Substitutions in a minibinder against the OriC-binding nucleoid-associated protein

The binder covered a largely helical surface of the OriC-binding nucleoid-associated protein of Enterobacteriaceae, where aromatic and aliphatic side chains lie among charged ones. All structures and binding effects described here were inferred by computation, not observed in experiments.

Target sequence: MTAQEYLLKFRKINSLESLEKLYDHLNYTLTDDQDIINMYRAADHRRAELVSGGRLFDLGQVPKSVWHYVQ

Starting sequence of the 88-residue binder: SRWDFIKQYAKEVLKERGLSDEVVSRVLEEIERYKEKGKPMSSFNLFEIIMSALKEAGTKMSVKEAAKITEIIMRKAGEAEEAEEAAQ

A model of the two together, with the target as the first chain:
Amino acid sequence: MTAQEYLLKFRKINSLESLEKLYDHLNYTLTDDQDIINMYRAADHRRAELVSGGRLFDLGQVPKSVWHYVQ
Amino acid sequence: SRWDFIKQYAKEVLKERGLSDEVVSRVLEEIERYKEKGKPMSSFNLFEIIMSALKEAGTKMSVKEAAKITEIIMRKAGEAEEAEEAAQ
């Protein structure tokens, strides 16, 4: 499953708490290295979207200023 | 700074896990580059840095374990930054 496909799954989630629960579940259950990497990238991207008030960005296009709020 | 906390806990956590001086040094150097550029570091950026350092050093580690190490480092750094801000 691609990072874009994981991002679409994460976009059904609208809170950081729920995102982290789904991330923890996927990290535990996935076995394929590339799936884990793609999922991690998508989860990190979705976290940035949620801290910016739920604003949607194309994958890899999160403005650098938004990352200050994630950390 | 957030970079300094990430650097501190990266050193601590990677060494605690028995990773080589080569891996630790590669990770710390890249974190310092982010600080020098004033570039904030996402969890995914640190994850990529760690996996690249492991690959370059020939260290075998599962992707899941690298992800766990990344999350531990970022959590500790965030907690330390919050504690510093609350003390001001």

The starting design, which was the first lead, faced the target with its helices 3 and 4 and the loop before helix 3. Each mutant was made from the current lead and compared with it.

(1) Judged against the starting design, F44Y conferred improved predicted binding and was carried forward. Like phenylalanine, this helix 3 tyrosine lay against target Y40, R41 and D44, with a backbone hydrogen bond to D44. The hydroxyl may suit these polar surroundings, but the unchanged contacts did not explain the gain.

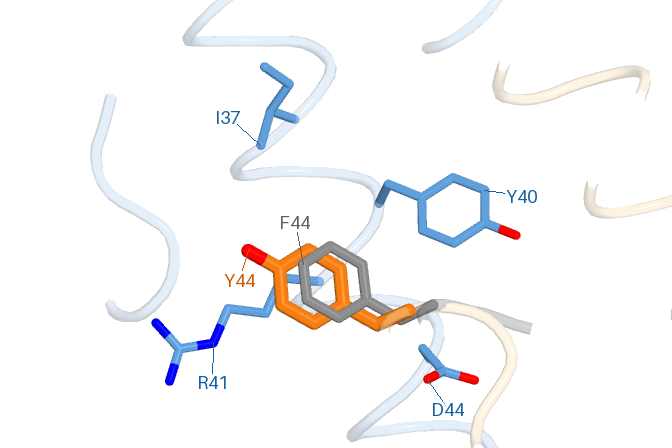
F44Y beside target I37, Y40, R41 and D44, with the old side chain gray, the new one orange and target residues blue. Here and below, any dashes link polar atoms that lie close in one sampled model; the text follows the consensus of the predictions, so the two can differ.

(2) M51I+I72E yielded a tighter predicted binder, which became the current lead. In helix 3, M51 had no longer been touching the target consistently, whereas the less flexible isoleucine met target I37, a plausible hydrophobic gain. Position 72 in helix 4 made no stable contact with either side chain. Elsewhere, binder G38 gained a backbone hydrogen bond to target K64, and binder S42 lost its bond to target D44. Neither substitution was tested alone.

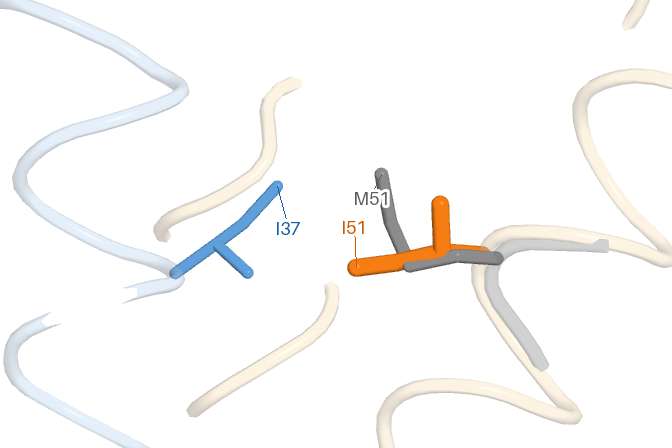
M51I beside target I37.

(3) With Y44K+E71L, predicted affinity fell far below that of the current lead, and the binder could not be placed reliably. Lysine removed the ring lying against target Y40, R41 and D44 and may have been repelled by R41. In helix 4, E71 had touched target Y23 and Y40 and hydrogen-bonded to Y23, which a leucine side chain cannot do. Either loss could have mattered.

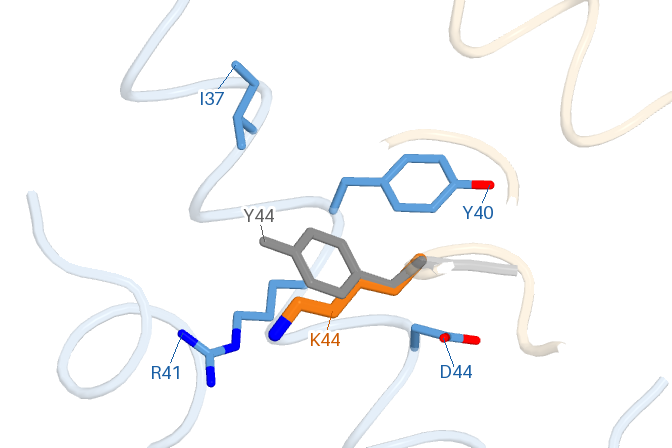
Y44K, overlaid on the lead's pose, with target I37, Y40, R41 and D44.

(4) R2N+F47L left predicted affinity about unchanged, and the lead was kept. In helix 1, asparagine lost the hydrogen bond from R2 to the backbone of target V70. In helix 3, the smaller leucine still met target Y40 but no longer reached I37. Binder S42 regained its bond to target D44, perhaps offsetting these and other losses nearby.

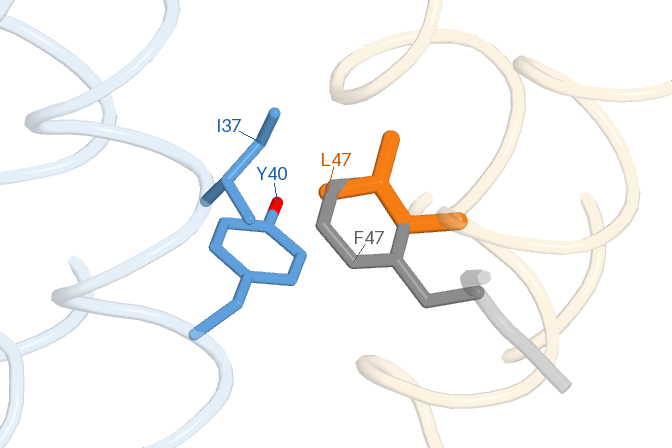
F47L beside target I37 and Y40.

(5) Relative to the current lead, V63F+K64E greatly diminished predicted binding and left the binding mode uncertain. In helix 4, V63 had nestled against target D33, I36 and I37, where phenylalanine may be too bulky. Binder K64 had touched target I36 and hydrogen-bonded to the backbone of N27, Y28 and L30. Glutamate cannot donate such bonds to carbonyl oxygens.

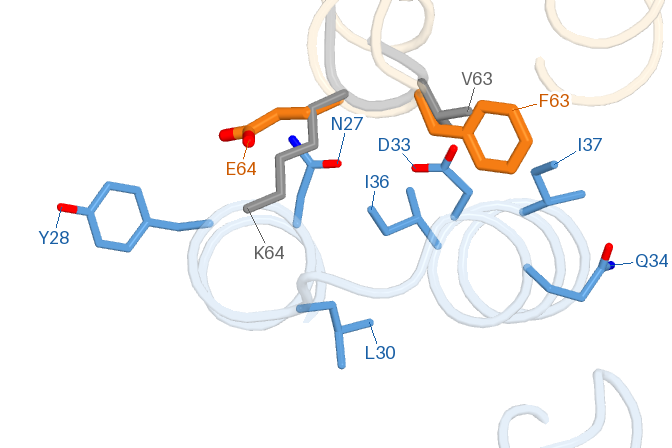
V63F+K64E, overlaid on the lead's pose, with target N27, Y28, L30, D33, I36 and I37.

(6) R2N+E71F gave a much looser predicted binder with no dependable placement. The substitutions removed the side chains that had bonded to the target's V70 backbone and to Y23, respectively. Since R2N had been tolerated in mutant 4, the nonpolar ring at 71 was the likelier cause, although it was not isolated.

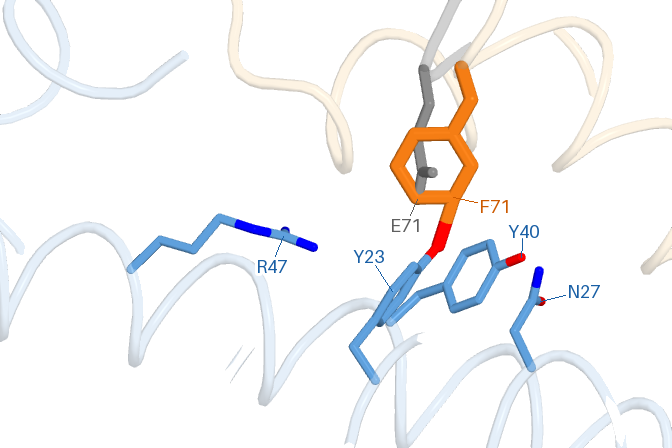
E71F beside target Y23, N27, Y40 and R47.

(7) For E71Q+M74E, predicted affinity was far lower than for the current lead, and no credible complex emerged. Glutamine preserved the size of E71 beside target Y23 and Y40 but removed its charge, possibly making it a poorer hydrogen-bond acceptor. M74 in helix 4 had no stable target contact, so a charge there may instead have disturbed the binder's own fold.

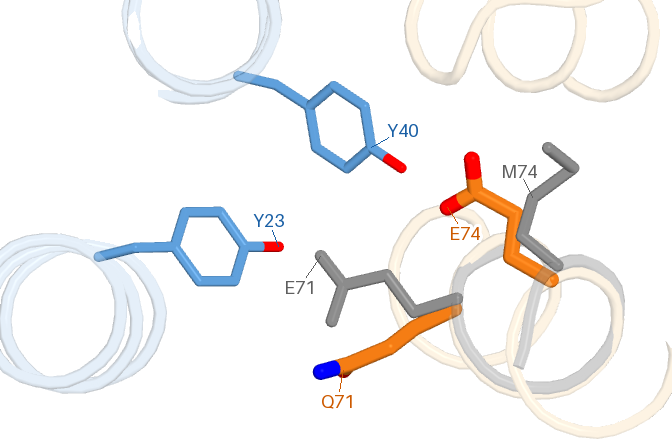
E71Q+M74E, overlaid on the lead's pose, with target Y23 and Y40.

(8) S42A+V63Q sharply lowered predicted affinity, again without a reliable pose. Alanine removed the hydroxyl of a loop residue that had rested on target W67. Glutamine brought a longer, polar side chain to target I36 and I37, probably a poor match, though the two effects could not be separated.

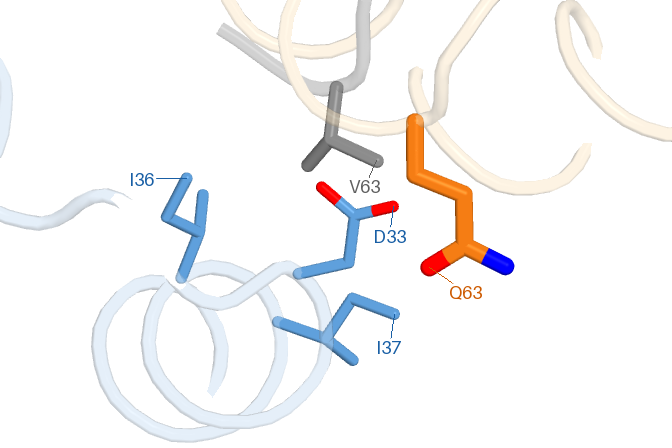
V63Q beside target D33, I36 and I37.

(9) Compared with the current lead, Y44I+K64L conferred much weaker predicted binding, and the binder's position was unresolved. Isoleucine lacked the flat ring that had spanned target Y40, R41 and D44. Leucine was hydrophobic enough for target I36 but had no amino group for the backbone of N27, Y28 and L30.

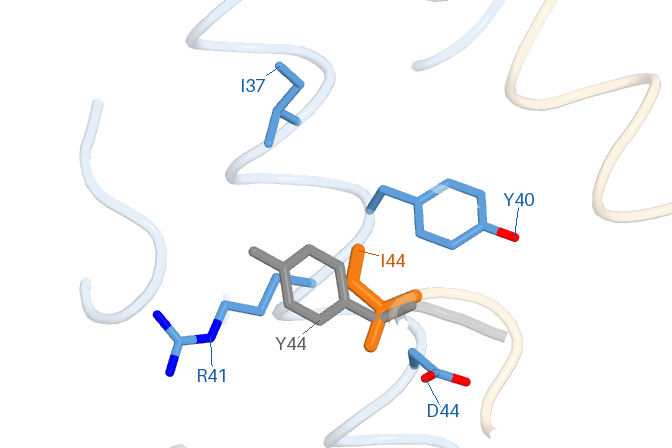
Y44I, overlaid on the lead's pose, with target I37, Y40, R41 and D44.

(10) F47M yielded a looser predicted binder. Methionine still touched target I37 and Y40, but a flexible chain may cover them less well than a ring. Binder S42 traded its contact with target W67 for a bond to D44, while binder G38 and S43 lost their backbone bonds to the target. Similar shifts had accompanied mutant 4 without a net cost, so they did not explain this decline.

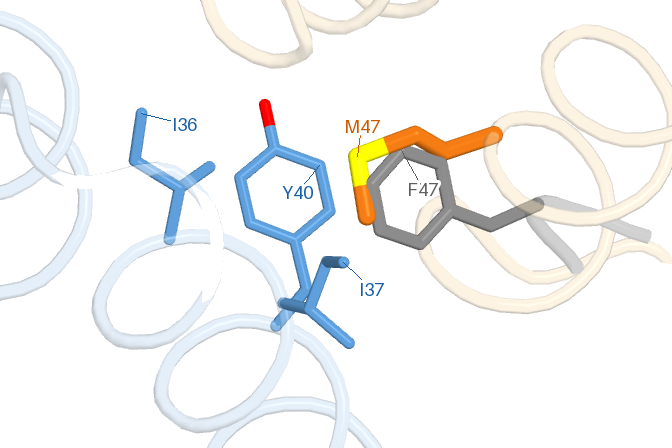
F47M beside target I36, I37 and Y40.

(11) With G78A+E82A, predicted affinity improved, and this mutant became the current lead. In helix 4, position 78 only grazed target Q71 before and after, and position 82 had no lasting target contact. Contacts therefore offered no explanation. Alanine favors helices, especially relative to glycine, so the pair may have steadied the binder.

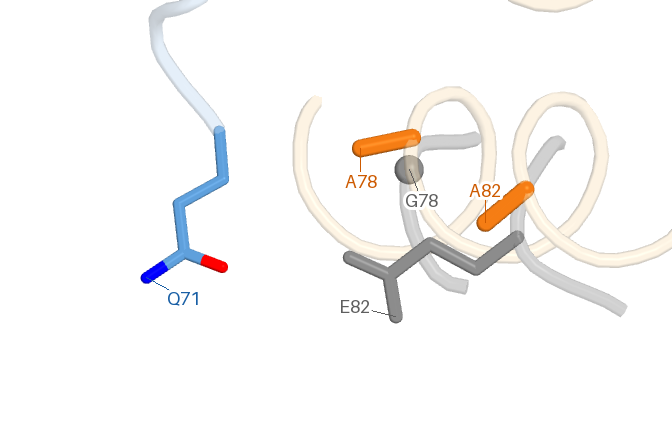
G78A+E82A near target Q71.

(12) F47L+E81N lowered predicted affinity. Leucine again kept target Y40 and lost I37, while position 81 in helix 4 made no stable contact either way. Binder R2 lost its bonds to the backbone of target H68 and V70, and binder G38 its bond to target K64, although binder E71 regained target Y23. Because F47L had been tolerated in mutant 4, asparagine's low helix propensity or the changed background may have contributed.

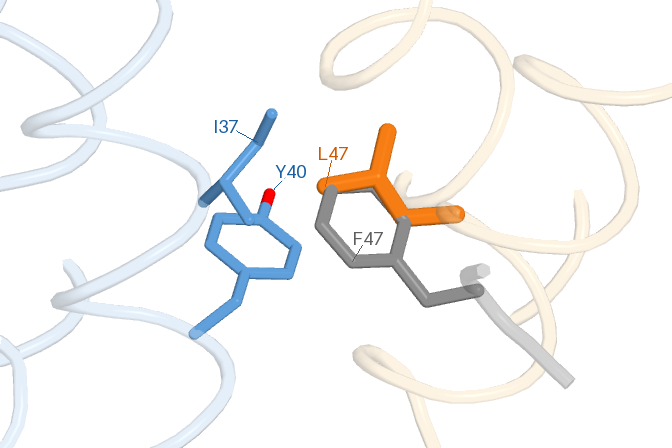
F47L beside target I37 and Y40.

(13) Judged against the current lead, S43P greatly diminished predicted binding. At the start of helix 3, serine had touched target Y40 and formed a backbone hydrogen bond to D44. Proline touched D44, W67 and V70 instead and lost that bond, consistent with its lack of an amide hydrogen. Binder E71 also switched its bond from target Y40 to Y23.

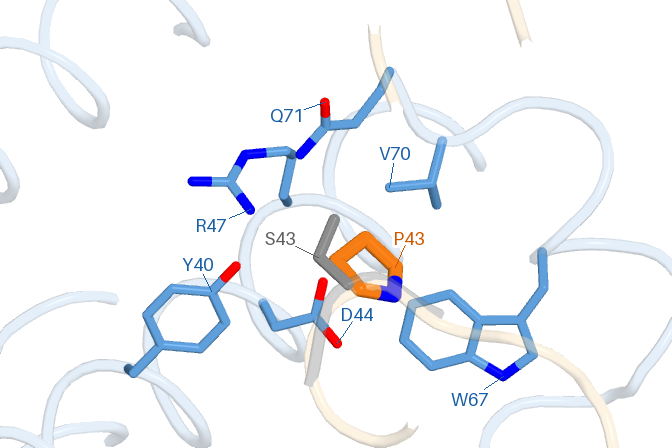
S43P beside target Y40, D44, R47, W67 and V70.

(14) S43T+Y44F gave a far looser predicted binder. Threonine barely reached target D44, losing both the backbone bond and the Y40 contact, perhaps because its branch crowded the site. Phenylalanine kept the tyrosine's contacts and added target I37, which binder I51 lost. Mutant 1 had favored tyrosine, so both substitutions may have contributed.

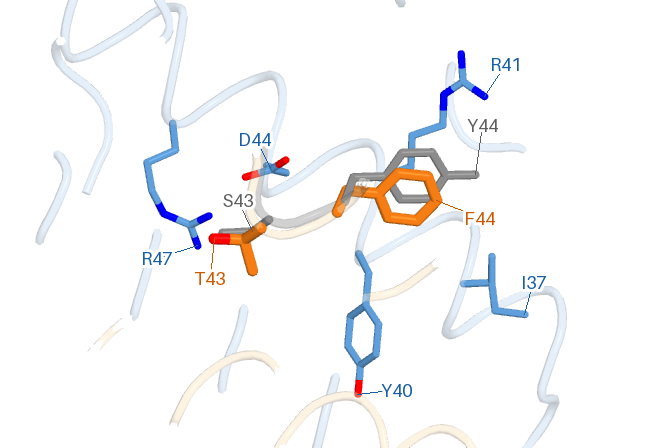
S43T+Y44F beside target I37, Y40, R41, D44 and R47.

(15) For P40L+V63L, predicted affinity dropped far below that of the current lead. Both leucines kept their predecessors' partners: target K64 and W67 for loop position 40, and target D33, I36 and I37 for position 63. However, binder R2, S43 and E71 lost bonds to target V70, D44 and Y40, respectively, with E71 turning to Y23. A looser loop or extra bulk at 63 may have shifted the fit.

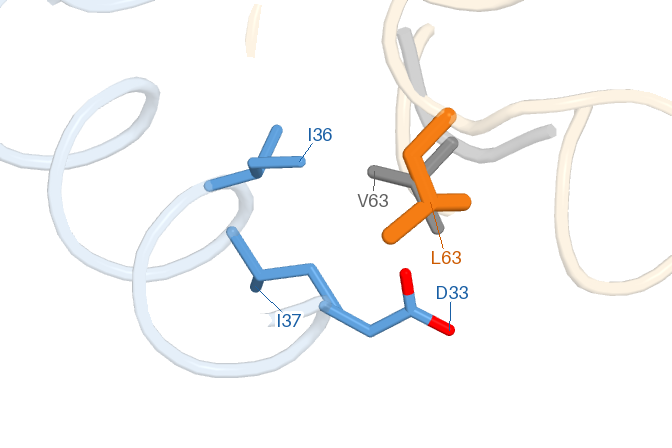
V63L beside target D33, I36 and I37.

(16) S42T+S43D sharply reduced predicted affinity. Threonine kept the serine's bond to target D44 and its contact with W67. Aspartate still touched target Y40 and gained a hydrogen bond to Y23 and a salt bridge with R47, but lost the backbone bond to D44, whose like charge may have repelled it. Binder R2 and G38 also lost their bonds to the target, and the new contacts apparently did not compensate.

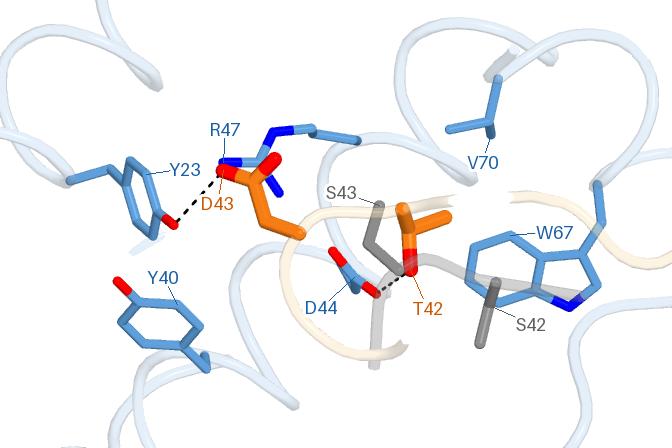
S42T+S43D beside target Y23, Y40, D44, R47, W67 and V70.

The best design was mutant 11, carrying F44Y+M51I+I72E+G78A+E82A. Its interface was modelled with confidence, and its predicted binding was far better than that of the starting design.

Final sequence: SRWDFIKQYAKEVLKERGLSDEVVSRVLEEIERYKEKGKPMSSYNLFEIIISALKEAGTKMSVKEAAKITEEIMRKAAEAEAAEEAAQ

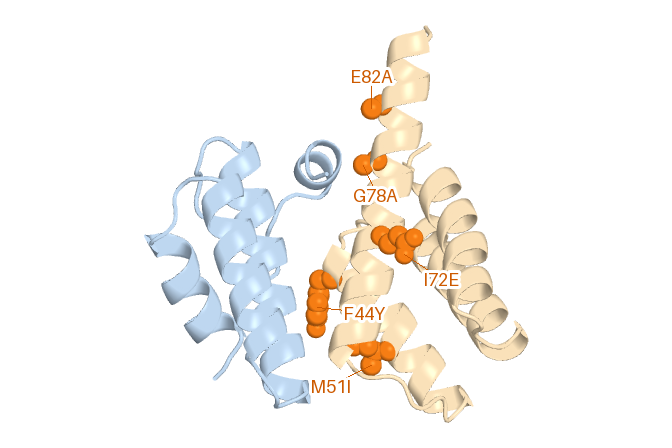
The final complex, with the target pale blue, the binder pale orange and side chains that differ from the start as orange spheres.

Overall, the predictions favored hydrophobic cover of target I36, I37 and Y40, supplied by a compact V63, F47, I51 and a small A67 on the binder. Around target R41 and D44, they favored tyrosine at binder position 44 and serine at 43, both bonding to D44 through the backbone. At the edges, they favored binder K64 as a donor to the target backbone at N27, Y28 and L30, and binder E71 as an acceptor for target Y23 or Y40. Binder P40 and S42 covered target W67, while the bonds from binder R2 appeared more dispensable. Alanines at binder positions 78 and 82 were favored as a pair.

The predictions argued against proline at binder position 43 and methionine at 47. They also disfavored other replacements at 43, nonaromatic residues at 44, larger residues at 63 and loss of the charges at 64 or 71, although this evidence came only from paired substitutions.